Researcher: The target is a helix-turn-helix domain protein from Spirochaetota, and the binder is an antibody Fv, with residues numbered straight along each chain.
Target sequence: MNRIVHEQSRLKILVHLSAAEAVSFPELKEALGMTAGNLSIQLKTLEENGYIESEKSFVDNKPRTNLRITEAGRDALVEYLEEMEALLASLKKGNGGRS
Starting VH and VL: VH: EVQLVQSGAEVKKPGASVKVSCKASGYTSTFYKIYWVRQAPGQGLEWIGEIIVVSGRTNFNEKFKSRATLTVDTSTSTAYLELSSLRSEDTAVYYCARGAYFSYWGQGTLVTVSS VL: DIQMTQSPSSLSASVGDRVTITCKASQNVYKHVAWFQQKPGKAPKGLIYSASKLRSGVPSRFSGSGSGTDFTLTISSLQPEDFATYYCQQYLSSPRTFGQGTKVEIK

Co-folded model of the target and the binder:
Amino acid sequence: MNRIVHEQSRLKILVHLSAAEAVSFPELKEALGMTAGNLSIQLKTLEENGYIESEKSFVDNKPRTNLRITEAGRDALVEYLEEMEALLASLKKGNGGRS
Amino acid sequence: EVQLVQSGAEVKKPGASVKVSCKASGYTSTFYKIYWVRQAPGQGLEWIGEIIVVSGRTNFNEKFKSRATLTVDTSTSTAYLELSSLRSEDTAVYYCARGAYFSYWGQGTLVTVSS
Amino acid sequence: DIQMTQSPSSLSASVGDRVTITCKASQNVYKHVAWFQQKPGKAPKGLIYSASKLRSGVPSRFSGSGSGTDFTLTISSLQPEDFATYYCQQYLSSPRTFGQGTKVEIK
Repeated sequence: MNRIVHEQSRLKILVHLSAAEAVSFPELKEALGMTAGNLSIQLKTLEENGYIESEKSFVDNKPRTNLRITEAGRDALVEYLEEMEALLASLKKGNGGRS
Repeated sequence: EVQLVQSGAEVKKPGASVKVSCKASGYTSTFYKIYWVRQAPGQGLEWIGEIIVVSGRTNFNEKFKSRATLTVDTSTSTAYLELSSLRSEDTAVYYCARGAYFSYWGQGTLVTVSS
Repeated sequence: DIQMTQSPSSLSASVGDRVTITCKASQNVYKHVAWFQQKPGKAPKGLIYSASKLRSGVPSRFSGSGSGTDFTLTISSLQPEDFATYYCQQYLSSPRTFGQGTKVEIK
């Protein structure tokens, strides 16, 4: 199981970014209810693993830096979710379900 | 345990098409991507492309983009690779694979293209 | 596209030898490298993922290391069953690319 993805805050970040095209730091902080310090640490960890990147865009002709999930980040998130689903299927198999 | 079972060997003439199947055995409801790879005799592994199961979206090695079609039939848990306009250099074992680091592989399907 | 350059292309070694195979990525792939073993007539078998993590059921004589662009697969004490071709693969992004392979022959 991927420990970078498994950590609660980083998992929430990846899930949120997977549903959005790009999100600014303040928007992400508000959406997830995190402190700025903790969010900054978790984003750095994700970036150092190639799971997110920052991108430059313009809103009303003003520059803006946004965060987005990379292909590697999306692949890692989905692999993690498939592993969790397999665990749940194993519990159902133990109760007479089919894995 | 999920296993990938592929269709049997095929012999084709140049110019024909081939369709290789890859069925998930012990199916779960959640595959993200199915990958396709081939290996010509005595050669290395060559990535052909991938399909995202939920949406049907594909990404191809540019070499195959004009001749390859990837599809998935979710009702039968079966992925398909179709390769058209076959040439002798398309003779290879064709594999399907699953997982970000190719955790599961099909057994391979030999496609022989000869006149 | 990220190219994976593997060396050597072949080697001969005796049972018990330490074998080292290297793989170089054309750009940073972080730790997103897998290693596979392939025996004639068989599908590839995964050995290592995330550069250094041993897959379940793989003997501990196999190990991997590296990050960024330089990666190594090591077999600490070669066994007769380790005669095979070995491939590295990057899985940072599509297209997924493989090294050209290293054929390990037992003397």
The structures and binding effects discussed here are computed; they may be plausible, but none has been measured. The first step changes VH R57Y, in CDR-H2. What does R57 do in the baseline, and how does tyrosine fare?

Modeller: Y57 makes a much poorer predicted binder, so the starting design remains the baseline. R57 has no steady contact with the target, so no lost interaction accounts for the drop. With Y57 the model no longer settles on a reliable pose, and no replacement contacts can be read. Tyrosine swaps a flexible positive charge for an aromatic ring, but the contacts don't show why that hurts here.

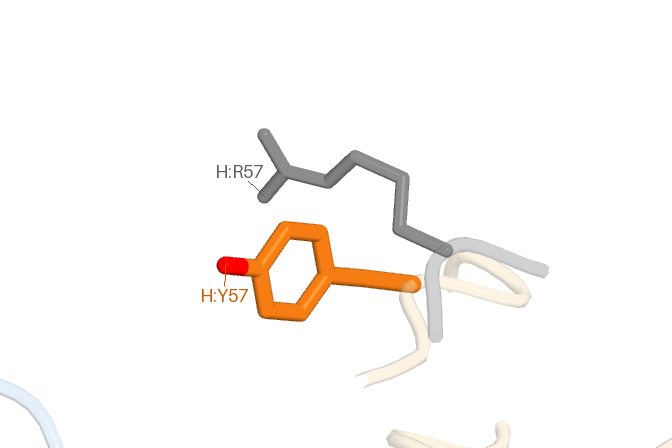
VH R57Y, with the variant laid onto the earlier design's pose and no target residue close enough to draw; the old side chain is gray and the new one orange, and target residues, where drawn, are blue. In every panel, a dashed line is a polar contact in that particular model; the description keeps to bonds found in a majority of the models.

Researcher: Next is VH A100S, in CDR-H3. A100 already makes a hydrogen bond to target E79 through its backbone. What does a hydroxyl add?

Modeller: The predicted effect is strongly positive, and S100 joins the baseline. The backbone hydrogen bond to target E79 stays, and the serine side chain adds a second one to the same residue. Serine is barely larger than alanine, so it probably supplies a polar partner for the glutamate without crowding the loop.

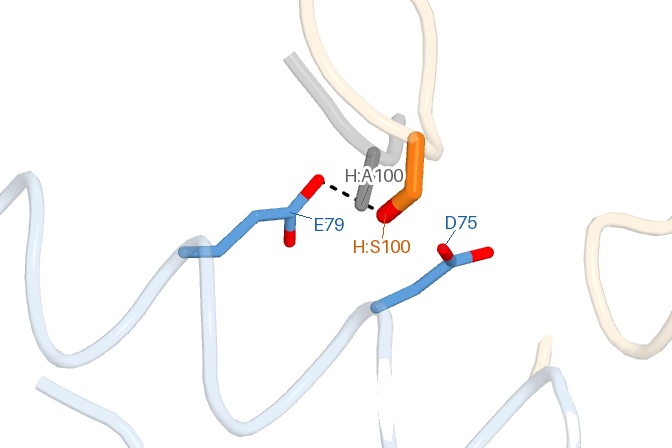
VH A100S, with target D75 and E79 drawn.

Researcher: The following step combines VH Y32I + VH K33G + VL H32L. The two VH residues are in CDR-H1 and the VL residue is in CDR-L1. What is at stake?

Modeller: Together they are expected to hurt binding badly, and the baseline keeps all three original residues. There, VH Y32 packs against target E82, and VH K33 forms salt bridges with target E71 and D75. VL H32 hydrogen-bonds to the backbone of target N49 and packs against Y51. The variant has no trustworthy pose in which to trace these contacts. Losing a positive charge and two polar aromatic side chains at once may be too much, but the step can't say which loss matters most.

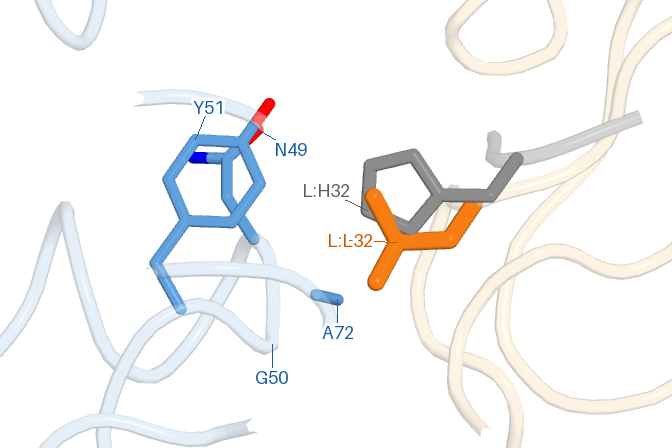
VL H32L from the combined step, with target N49, G50, Y51 and A72 drawn.

Researcher: VH K33 comes up again, this time alone, as K33E. That reverses the charge facing target E71 and D75. What happens?

Modeller: The modelled interface improves plainly, and E33 is carried forward. That is surprising from charge alone: the salt bridges to target E71 and D75 disappear, and E33 sits near E71, a like charge. But the whole pose shifts. E33 now packs on target R74 and V78, while VH Y32 gains contact with L81 and E85, including a hydrogen bond to E85. In exchange, VH R98 loses its salt bridge with E82, and S100 loses its hydrogen bonds to E79. The new packing may compensate, though the contacts don't settle why the balance is favorable.

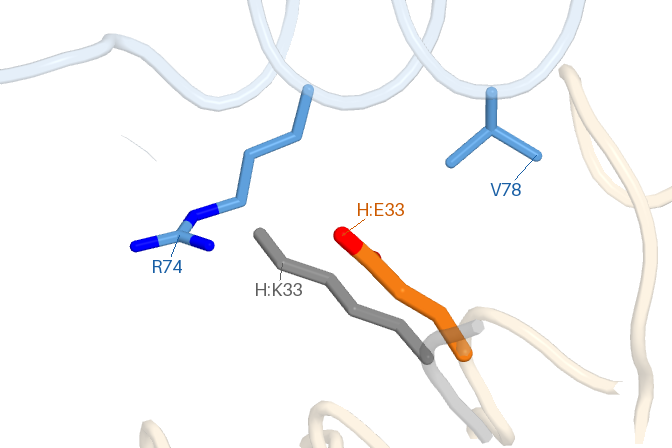
VH K33E, with the old binder laid onto the new pose and target R74 and V78 drawn.

Researcher: Now VH Y32H + VL Y49H + VL L92N, which touch CDR-H1, the VL framework and CDR-L3. What do those residues do in the shifted pose?

Modeller: The combination is a far poorer predicted binder, so the baseline stands. VH Y32 had packed on target V78, L81, E82 and E85 and hydrogen-bonded to E85; H32 keeps no steady contact. VL Y49 had packed on and hydrogen-bonded to E79, where H49 makes only slight contact. VL L92 had packed on G50 and T70 and paired backbone to backbone with E71, and N92 holds these only weakly. A new salt bridge from VH E50 to target R74 doesn't rescue the design. The likely problem is lost aromatic and nonpolar packing, but the three changes can't be separated.

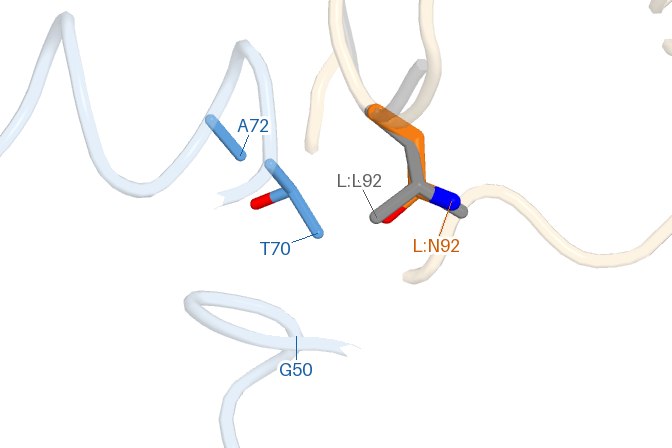
VL L92N from the combined step, with target G50, T70 and A72 drawn.

Researcher: VL R96A, in CDR-L3, is a single change. R96 packs on target E71 and forms salt bridges with E71 and D75. How much rests on it?

Modeller: A great deal, according to the model: binding is predicted to be severely impaired, and R96 stays. A96 has no steady contact with the target. VL S94 gains a hydrogen bond to target E71, but that doesn't make up the difference. Alanine has neither the charge nor the reach of arginine, which probably explains the loss beside two acidic residues.

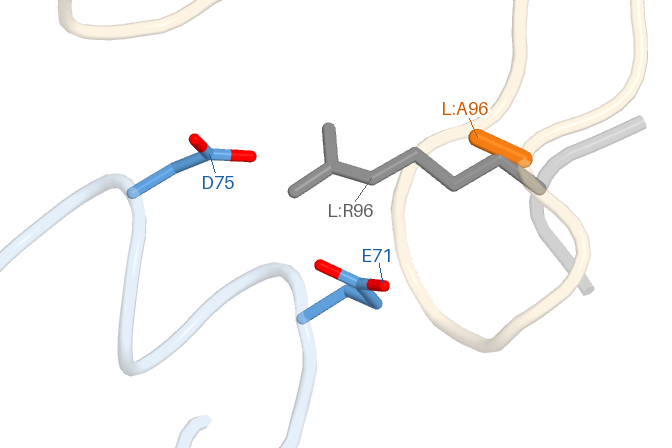
VL R96A, with target E71 and D75 drawn.

Researcher: Back in CDR-H3, the next change is VH S100Y. In the current pose, S100 packs on target V78 and E79 and hydrogen-bonds to E82 through both backbone and side chain. Can a tyrosine take over?

Modeller: The predicted effect is strongly negative, and S100 remains in the baseline. Y100 leaves the model without a dependable pose, so its contacts can't be interpreted. Tyrosine also carries a hydroxyl, which suggests that its bulk, rather than a lack of polarity, is the difficulty in a spot where serine already fits closely.

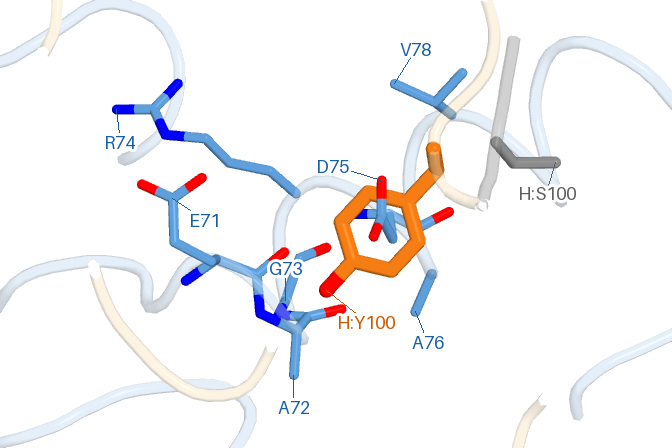
VH S100Y, with the variant laid onto the earlier design's pose and target E71, A72, G73, R74, D75, A76 and V78 drawn.

Researcher: What about VL L92Y, now as a single change? L92 lies against target G50 and T70 and pairs with E71 through the backbone.

Modeller: No clear change in binding is predicted, so the baseline keeps L92. Y92 preserves the packing on target G50 and T70 as well as the backbone pairing with E71. VH E50 also gains a salt bridge with target R74, without a visible benefit overall. Both side chains offer a sizable surface for packing, which may be why they are interchangeable here.

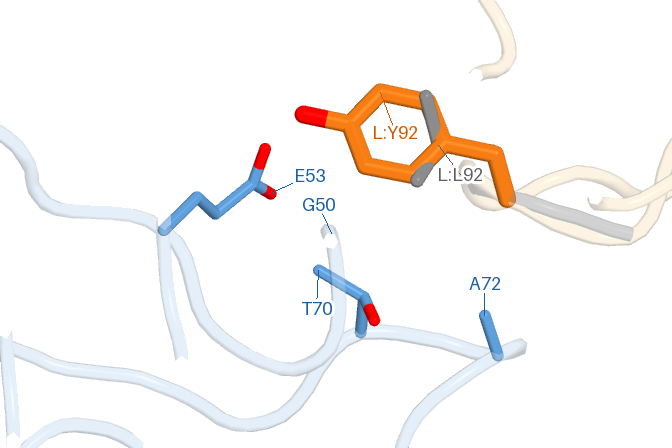
VL L92Y, with target G50, E53, T70 and A72 drawn.

Researcher: The next step groups three CDR-H2 changes: VH V53T + VH S55L + VH R57Y. V53 and S55 have no steady target contact, while R57 now hydrogen-bonds to the backbone of target A20, packs on A20 and E21, and sits near R74. Does the set work?

Modeller: The set is a better predicted binder, by a plain margin, and all three changes enter the baseline. L55 packs on target S18, R74 and V78. Y57 hydrogen-bonds to E71 and R74 and packs on R74, while T53 still makes no steady contact. VH F31 also gains packing on L81, E82 and E85 as Y32 loses some of its own contacts. Removing a positive charge from beside R74 and adding nonpolar surface may both help, but credit belongs to the group. R57Y alone looked poor in the starting design, so its value seems to depend on its surroundings.

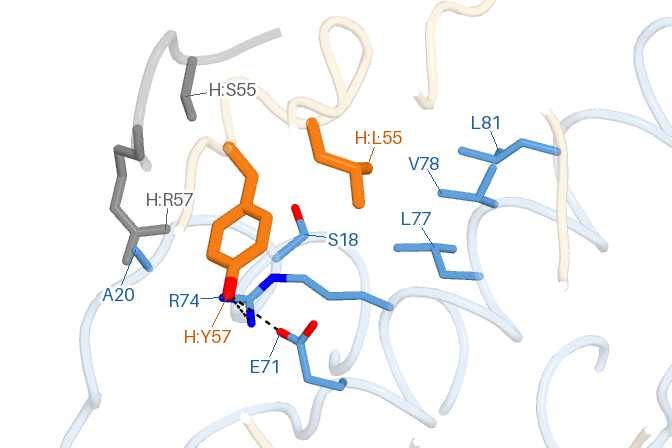
VH S55L and R57Y from the combined step, with target S18, A20, E71, R74, L77, V78 and L81 drawn.

Researcher: In CDR-H3, VH G99F puts a large aromatic residue where glycine has no steady contact with the target. What is its effect?

Modeller: The modelled interface deteriorates, so G99 stays. F99 gains no steady target contact of its own. Around it, VH Y32 picks up packing on target V78, L81 and E82, but S29 and T30 lose hydrogen bonds to E85, and F31 loses its packing on L81. The bulky ring may disturb its neighbors without repaying the cost.

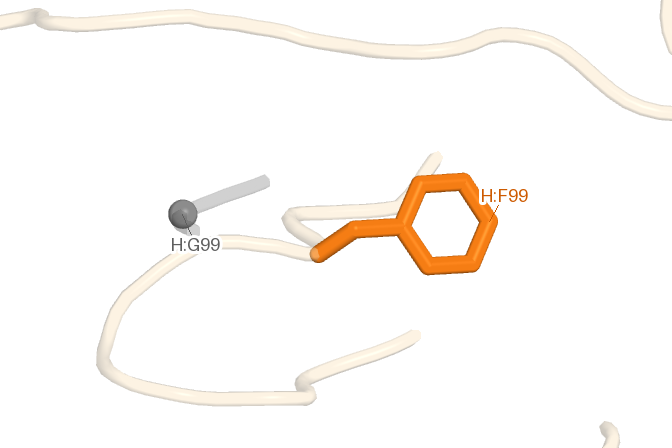
VH G99F, with the old binder laid onto the new pose and no target residue close enough to draw.

Researcher: And VH G99K, with a long, positively charged side chain at the same place?

Modeller: Predicted binding is essentially unchanged, and the baseline keeps G99. K99 does reach target E82 and packs on it, a reasonable match of opposite charges. That new contact brings no evident gain, perhaps because fixing a flexible lysine in place offsets it.

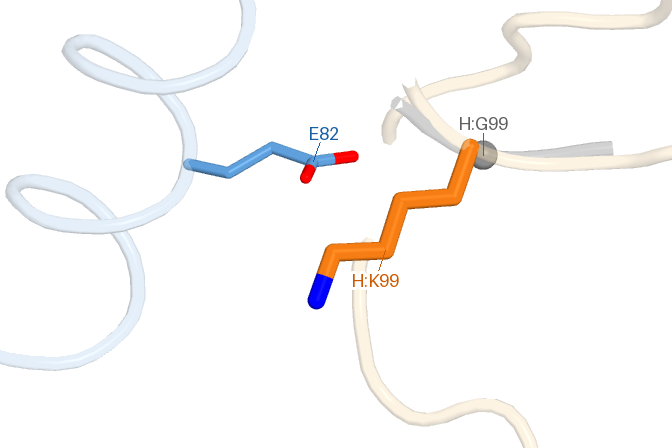
VH G99K, with target E82 drawn.

Researcher: Turning to CDR-H1, VH S29 hydrogen-bonds to target E85. What does S29H do?

Modeller: It leaves the predicted binding about where it was, so S29 is retained. H29 keeps the hydrogen bond to target E85 and adds packing on E82 and E85. Elsewhere, S100 gains a backbone hydrogen bond to E82, while L55 loses its packing on V78. The gains and the loss may roughly cancel.

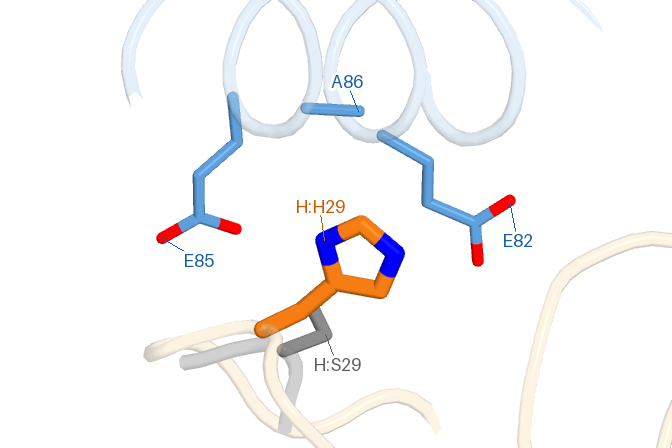
VH S29H, with target E82, E85 and A86 drawn.

Researcher: Then VH S29G removes that side chain altogether. Is the hydrogen bond to target E85 needed?

Modeller: Apparently not: this variant is also predicted to bind about as well as the baseline, which stays unchanged. G29 has only faint contact with target E85. Meanwhile, VH V54 packs on L81 and S100 gains a backbone hydrogen bond to E82, which may compensate for the missing serine side chain.

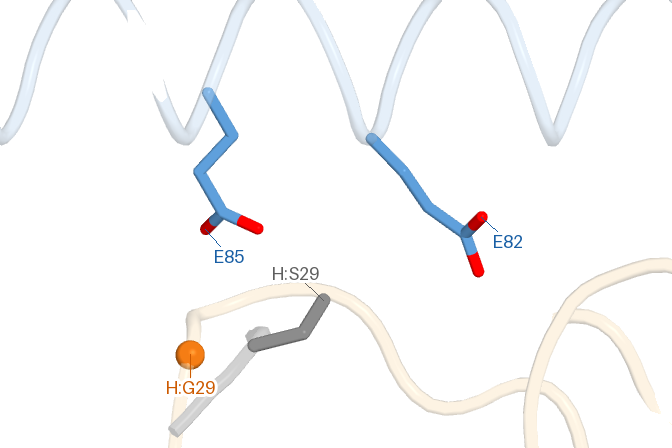
VH S29G, with target E82 and E85 drawn.

Researcher: Another combined step is VH Y35W + VL Y30Q + VL H32F. VH Y35, in CDR-H1, lightly contacts target D75. In CDR-L1, VL Y30 packs on E48, N49 and G50, while H32 hydrogen-bonds to the N49 backbone and packs on Y51 and A72. What follows?

Modeller: Binding is expected to suffer heavily, and none of the three is adopted. W35 has no steady target contact, and Q30 touches its old neighbors only weakly. F32 still packs on target Y51 and A72, and adds G50, but lacks the hydrogen bond to N49. VH L55 also loses its packing on S18 and R74. Phenylalanine can't replace histidine's polar interaction, which may contribute, but the step doesn't isolate any one cause.

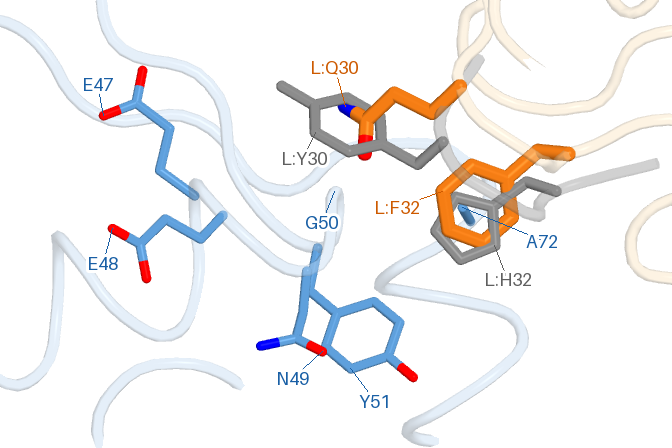
VL Y30Q and H32F from the combined step, with target E47, E48, N49, G50, Y51 and A72 drawn.

Researcher: The last step returns to CDR-L3 with VL L92P. L92 packs on target G50 and T70, and its backbone pairs with E71 and A72. Does proline keep that?

Modeller: No, it is a far poorer predicted binder, and L92 stays. P92 makes only faint contact with target T70, E71 and A72, and the backbone pairing is gone. VH N59 gains a hydrogen bond to E71, but F31 loses packing on E85. Proline lacks the backbone N–H of other residues, which probably makes it a bad substitute where backbone pairing matters.

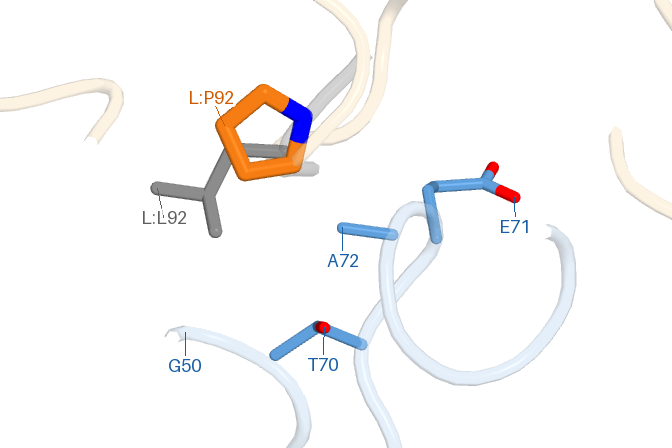
VL L92P, with target G50, T70, E71 and A72 drawn.

Researcher: Which design comes out on top, and what does it carry?

Modeller: The best is the baseline set by the CDR-H2 group, with VH K33E + V53T + S55L + R57Y + A100S relative to the start. It is a far better predicted binder than the starting design.
Best VH and VL: VH: EVQLVQSGAEVKKPGASVKVSCKASGYTSTFYEIYWVRQAPGQGLEWIGEIITVLGYTNFNEKFKSRATLTVDTSTSTAYLELSSLRSEDTAVYYCARGSYFSYWGQGTLVTVSS VL: DIQMTQSPSSLSASVGDRVTITCKASQNVYKHVAWFQQKPGKAPKGLIYSASKLRSGVPSRFSGSGSGTDFTLTISSLQPEDFATYYCQQYLSSPRTFGQGTKVEIK

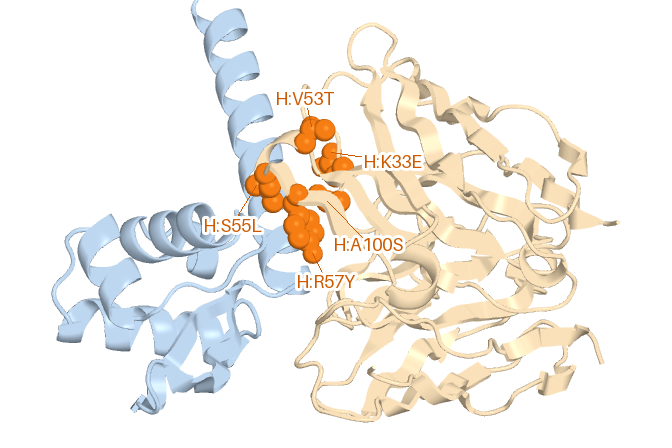
The whole best complex, with the target pale blue, the binder pale orange and the side chains that differ from the start shown as orange spheres.

Researcher: So what does this target want from a binder?

Modeller: The predictions favor a VL that grips the loop and acidic helix start, and a VH that lies along the rest of that helix. VL R96 is the clearest anchor: a long positive side chain beside target E71 and D75, with alanine a poor substitute. VL 92 wants a side chain that packs on G50 and T70 while preserving backbone pairing; leucine and tyrosine both serve, and proline should be avoided. VL Y30 and H32 appear useful against E48 to Y51, though they were changed only in groups.

On VH, position 100 favors a small polar serine over alanine or bulky tyrosine. Glutamate at 33 does better than lysine, so acidic neighbors on the target don't guarantee that a positive charge is best everywhere. In CDR-H2, L55 and Y57 offer nonpolar and aromatic contact around S18, R74 and V78, but their benefit was seen only together with T53. Position 29 is tolerant, and 99 accepts glycine or lysine but not phenylalanine. An aromatic residue at VH 32 looks worth keeping, though its replacements came only in combinations. Above all, a new contact counts only if the surrounding ones survive.